A phenylalanine on one of the target's helices is the landmark of this site, with several side chains of the starting nanobody gathered around its ring. The target is a glycoside hydrolase family 19 catalytic domain-containing protein from Cyanophyceae. Every structure and binding effect described here is computed, not measured.

Target sequence: MARLERFAPHINATLTEFEINTPLRRAHFLAQLAHESGEFNYVEEIASGAAYEGRTDLGNTQPGDGRRFKGRGLIQITGYFNYRACGDALGIDLVQQPHLLSRDDLACRSAGWFWDWQQINRAADADDVEWVTYVINGGYNGFRDRVTKLAAAKAAFGLA

Starting nanobody: QVQLQESGGGVVGPGGSLRLACAFSGRPLRNYIVAWFRQTPGEERDFVAAILGSGETTSYGDFVEGRFTITRDNAKNTVNLQMNFLKPEDTADYYCAATPPGVKGGGYDYWGQGTQVTVSS

Predicted starting complex, target first:
Amino acid sequence: MARLERFAPHINATLTEFEINTPLRRAHFLAQLAHESGEFNYVEEIASGAAYEGRTDLGNTQPGDGRRFKGRGLIQITGYFNYRACGDALGIDLVQQPHLLSRDDLACRSAGWFWDWQQINRAADADDVEWVTYVINGGYNGFRDRVTKLAAAKAAFGLA
Amino acid sequence: QVQLQESGGGVVGPGGSLRLACAFSGRPLRNYIVAWFRQTPGEERDFVAAILGSGETTSYGDFVEGRFTITRDNAKNTVNLQMNFLKPEDTADYYCAATPPGVKGGGYDYWGQGTQVTVSS
């Protein structure tokens, strides 16, 4: 996985920073990132973000918010609420400079931040991929792919 | 199971105030975005306000014009909508709704039954 090698130092720093520090936690984390990033192909959504305009569940209530706050980073942080919360937590003005989430370090770090912010370690410790998926996705889009990727990640970390 | 219950609706004169509450049960509020919507018969729901349950970040519909304030109380697991300077146009059924933030969202999964606000002209 040459694409994963690109991010490896930043992923390792992220795993440490946000206490994603058991094989099971790591397996769940990497499976979700692989799904959200197209197997680490993308740190920025190819579409313009126009589909997110007016989405109140994302906080995109001002004209242009959908385009400004389109999916970025390995977990595809999307929407005004998530960008603002991430920026506040990391000490970076991501509302004013949303493109920074596409930088390799922040693409990884924002994924760890979201995971920690939503306390997803608790779901990962319970090995509950449905719970992990719901918290990250807000639904179950691509659920079979996430389960497949989880199985592969578990095998890679020596889990049954 | 997440459940939402609105309260605080009633009848008020123009320029008056009401405070709506959305009681949230089943899971901690901090894991959700919570929003208020309103609806008059025969019309689509209008977005009023939303708040991150885990913080202070808010968003408001344009018609609010600074008159409403959405707040949260994680200890009581409630979200409140303070409505000031009410106008007859604010007469509607008010609903709270909730969803986890999700990285891309998915619409609102949970809805209350609504509380009526009437502003008599």

Numbering runs sequentially along each chain, without an antibody scheme. The landmark is target F81, touched by binder I33, A50, L52, T57 and S59. Nearby, binder V103 in CDR3 sits against target I75, F114 and I136. Each trial mutates the reference, the best design so far, and is compared with it.

Q: What does S54K do in CDR2?

A: It ranks worse. Binder S54 lies against target W117 and hydrogen-bonds to it. A long, charged lysine may fit poorly there, but the variant cannot be placed reliably on the target, so its contacts are unknown. Serine stays.

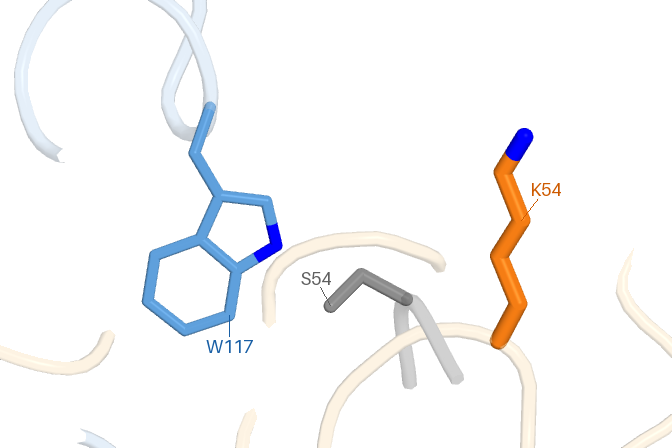
S54K beside target W117, with the variant overlaid on the earlier pose, the old side chain gray, the new one orange and the target blue. These views use one predicted model apiece and draw its polar contacts as dashes; the discussion ignores those that don't recur across predictions.

Q: How does T57D, also in CDR2, fare?

A: Predicted affinity is about the same. Binder T57 touches target Y80, F81 and R84. Aspartate forms a salt bridge with R84, but gives up Y80 and sits near the like charge of target D88, while binder S59 loses contact with F81. Gain and costs plausibly cancel, and threonine stays.

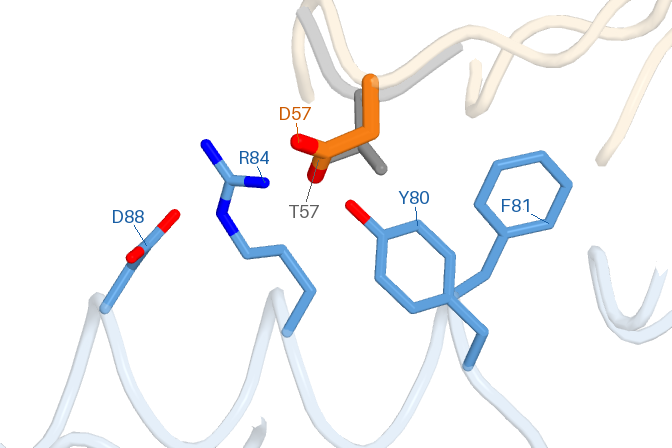
T57D with target Y80, F81, R84 and D88.

Q: What follows from G106R in CDR3?

A: The mutation is expected to enhance affinity. Binder G106 offers only a backbone hydrogen bond to target D57. Arginine keeps that bond and rests against target G138, and binder K104 gains a salt bridge with target E45. A side chain covering more of the target loop may be what helps. G106R joins the reference.

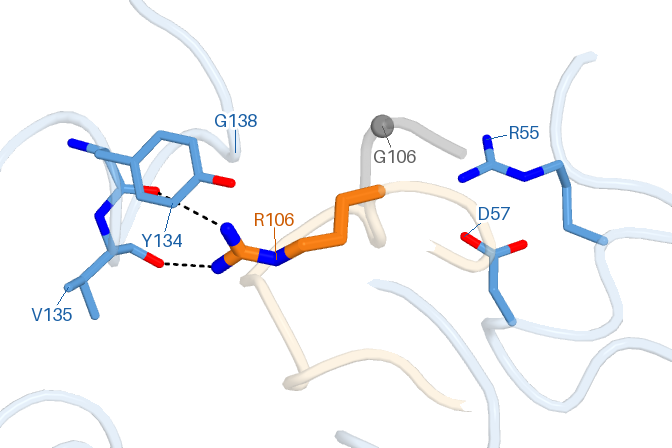
G106R with target R55, D57, Y134, V135 and G138.

Q: And P100R, earlier in the same loop?

A: Predicted affinity increases. In the reference, binder P100 has no lasting contact with the target. Arginine hydrogen-bonds to both the side chain and backbone of target Q118 and lies against target V135. Its hydrocarbon stem and hydrogen-donating tip seem suited to this mixed surface. P100R is carried forward.

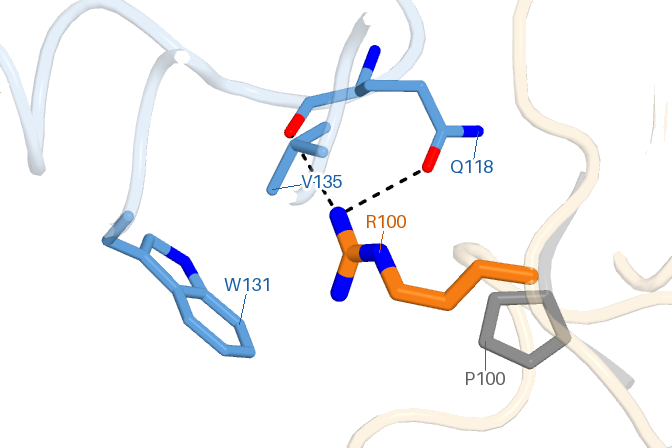
P100R with target Q118, W131 and V135.

Q: What is the effect of N31D in CDR1?

A: The ranking is essentially unchanged. Binder N31 hydrogen-bonds to target Q119, which aspartate only grazes. Elsewhere, binder R106 gains contact with target V135, and binder Y108 bonds to the backbone of target D57. Either these compensate or the lost bond is worth little. Asparagine stays.

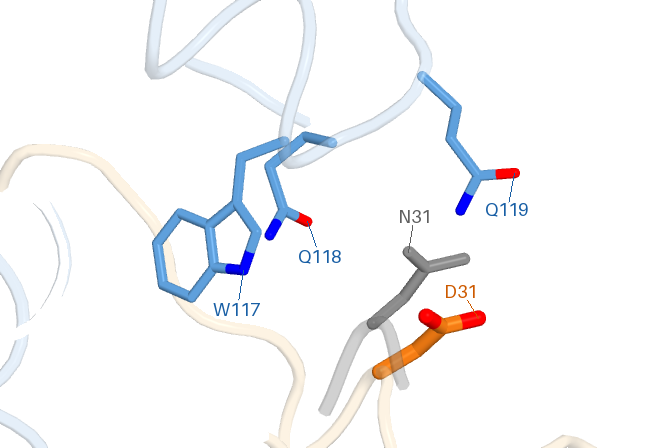
N31D with target W117, Q118 and Q119.

Q: How does E56A+P101M+G102T compare?

A: The combination is computed to be favorable. Binder position 56 in CDR2 has no stable target contact before or after. In CDR3, M101 lies against target W117 and Q118, as proline does. T102 keeps glycine's backbone bond to target N82 and adds contact with target V135 and G138.

Around them, binder N31 gains a hydrogen bond to Q118 and binder R106 one to target Y134, while binder R100 loses its bond to the Q118 backbone. Binder K104 leaves target T78 and switches its salt bridge from target E45 to E36. A closer CDR3 fit is a reasonable inference, but no single mutation can be credited. All three enter the reference.

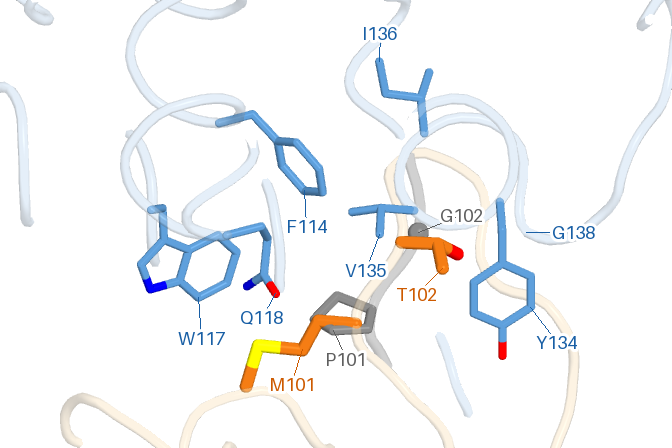
G102T and P101M with target F114, W117, Q118, Y134, V135, I136 and G138.

Q: What happens with K104R in CDR3?

A: It ranks about level with the reference. Lysine's salt bridge with target E36 gives way to one with target E45, along with a hydrogen bond to target Y52 and contact with target Q76. Meanwhile, binder N31 lets go of target Q119, M101 of Q118, and R106 loses its bond to Y134. This looks like an even trade, and lysine stays.

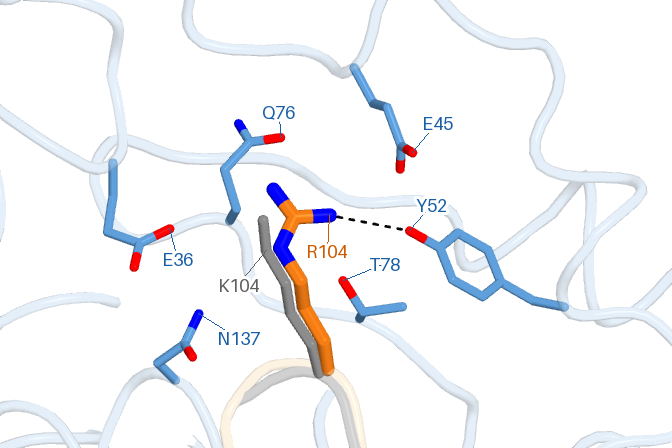
K104R with target E36, E45, Y52, Q76, T78 and N137.

Q: What does R100E do in CDR3?

A: Predicted affinity decreases sharply. Binder R100 now hydrogen-bonds to target Q118 and spreads across target W131, Y134 and V135. Glutamate merely brushes Y134, and binder R30 and N31 lose their hold on target Q119. Small gains at binder M101, T102 and Y108 do not compensate. The shorter acid probably cannot replace arginine's reach or hydrogen donation, so arginine stays.

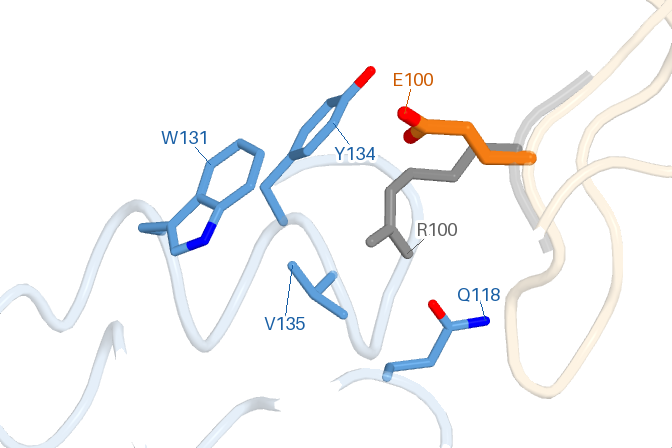
R100E with target Q118, W131, Y134 and V135.

Q: How does G53S+T58I+K104R fare?

A: It ranks lower and is set aside. In CDR2, binder position 53 has no persistent contact either way, and position 58 stays at the fringe of target F81. R104 keeps the salt bridge with target E36 and adds a hydrogen bond to target Q76. Despite new contacts at binder positions 101 to 103, binder N31 loses its bonds to target Q118 and Q119, and M101 leaves Q118. Since K104R alone is neutral, the CDR2 mutations or the combination may be responsible.

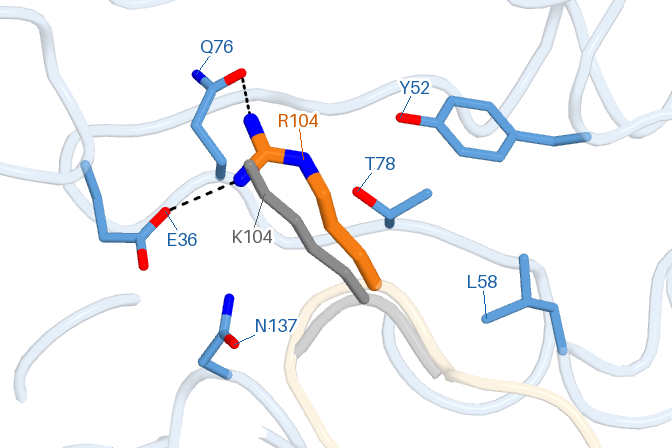
K104R with target E36, Y52, L58, Q76, T78 and N137.

Q: What about L29F+T57I+K104R?

A: Predicted affinity hardly moves. Binder position 29 in CDR1 makes no regular contact with either side chain. Binder I57 keeps target F81 and R84 and trades Y80 for A85. R104 bridges both target E36 and E45, bonds to Y52 and touches Q76. Against that, binder S54 loses its hydrogen bond to target W117, and M101 its contact with target Q118. The extra salt bridge brings no net benefit in this combination, and the reference stands.

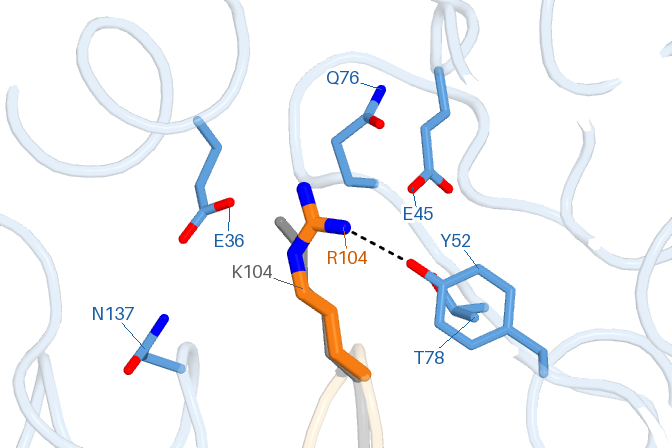
K104R with target E36, E45, Y52, Q76, T78 and N137.

Q: What does T58I do alone?

A: The ranking holds steady. Threonine and isoleucine both only skim target Y80 and F81, so a more hydrophobic side chain has little to bury. This leaves G53S, or an interplay of mutations, as the likelier cause of the drop with G53S+T58I+K104R. Threonine stays.

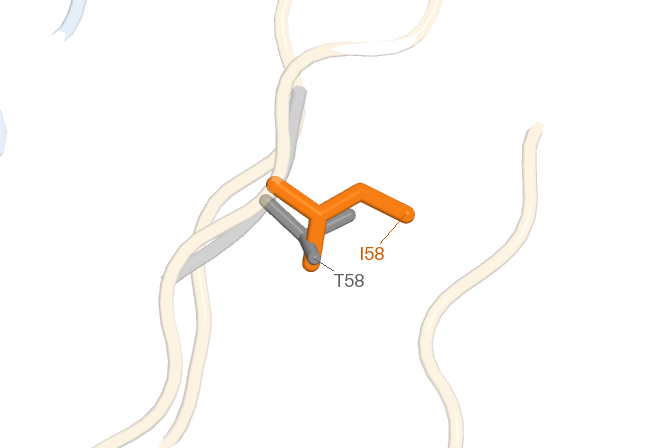
T58I, with no target residue near enough to draw.

Q: How does N31K in CDR1 compare?

A: It is expected to reduce affinity. Binder N31 hydrogen-bonds to target Q118 and Q119. Lysine keeps only Q119, and binder M101 also slips off Q118. Losing Q118 may be the cost, which fits the neutral N31D, made on a reference that lacks that bond. Asparagine stays.

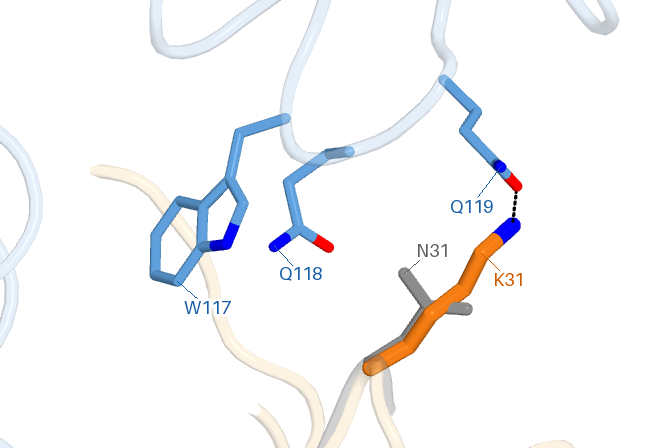
N31K with target W117, Q118 and Q119.

Q: What follows from T102M in CDR3?

A: It ranks far worse. Methionine keeps the backbone bond to target N82, but leaves target V135 and G138 for target L58, F81 and N82. Binder R30 and N31 form new backbone-mediated bonds around target W117 and Q118, while N31's earlier bond to Q118, binder S54's bond to W117 and binder F47's contact with target T61 disappear. Such scattered changes suggest that the longer side chain shifts the whole nanobody. Threonine stays.

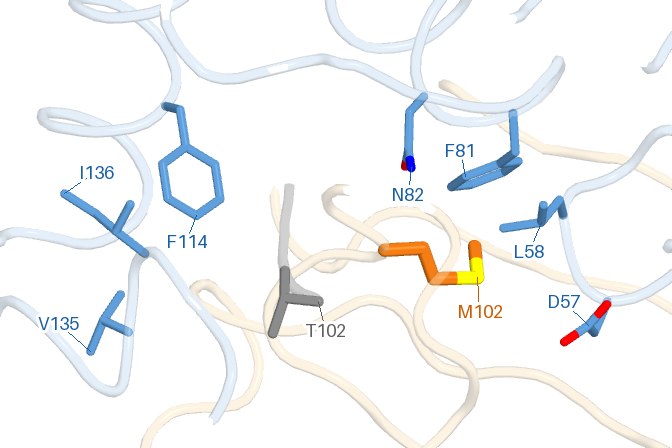
T102M with target D57, L58, F81, N82, F114, V135 and I136.

Q: And R106N, in the same loop?

A: It is computed to be about neutral. Asparagine retains the backbone bond to target D57, the hydrogen bond to target Y134 and contact with target G138. It gives up arginine's packing against Y134 and its bond to the G138 backbone. Positive charge therefore seems unnecessary, and what both have over glycine is a side chain that reaches the target. Arginine stays.

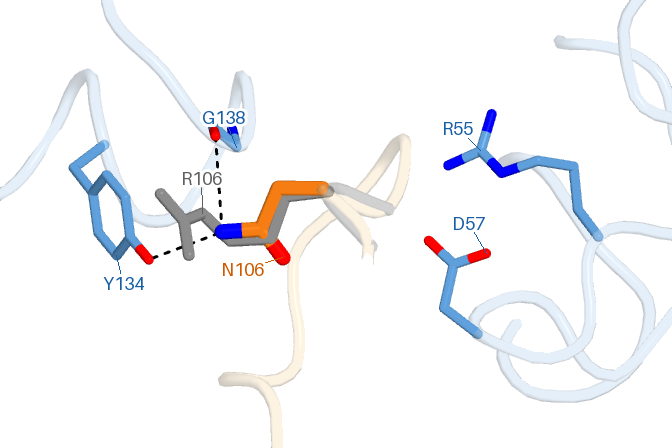
R106N with target R55, D57, Y134 and G138.

Q: What is the effect of Y108H in CDR3?

A: It is computed to be unfavorable. Binder Y108 lies against target T56 and D57 and hydrogen-bonds to the T56 backbone. Histidine bonds to the T56 side chain instead and rests only against D57, while binder N31 loses its bond to target Q119. The smaller ring probably covers this loop less well. Tyrosine stays.

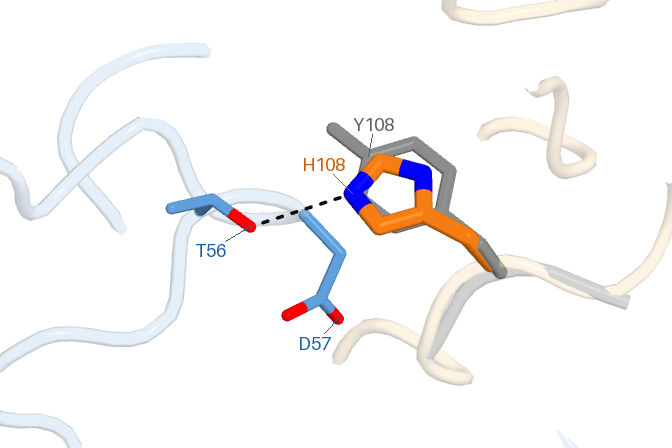
Y108H with target T56 and D57.

The best design carries E56A+P100R+P101M+G102T+G106R. It ranks far higher than the start, and its interface is predicted with confidence.

Final nanobody: QVQLQESGGGVVGPGGSLRLACAFSGRPLRNYIVAWFRQTPGEERDFVAAILGSGATTSYGDFVEGRFTITRDNAKNTVNLQMNFLKPEDTADYYCAATRMTVKGRGYDYWGQGTQVTVSS

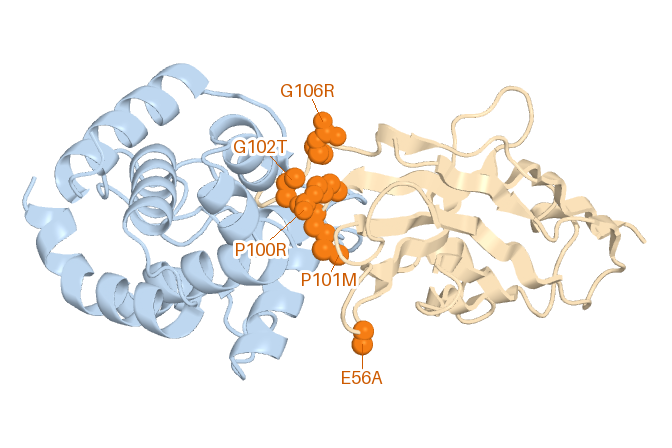
The final complex, with the target pale blue, the binder pale orange and side chains that differ from the start as orange spheres.

The predictions favor a binder that surrounds target F81 with I33, A50, L52, T57 and S59 and anchors V103 against target I75, F114 and I136, with backbone bonds to T78 and I136. Of these binder positions only 57 is varied, and it appears tolerant.

In CDR3, they favor arginine at 100 to span target Q118, W131, Y134 and V135, and a compact threonine at 102 beside methionine at 101. Lysine and arginine both serve at 104, near target E36 and E45. Position 106 suits a polar side chain reaching target Y134 and G138, and 108 suits tyrosine over target T56 and D57. In the other loops, serine at 54 suits target W117, and asparagine at 31 suits target Q118 and Q119.

The predictions argue most strongly against glutamate at binder position 100 and methionine at 102, and also against lysine at 31 or 54 and histidine at 108.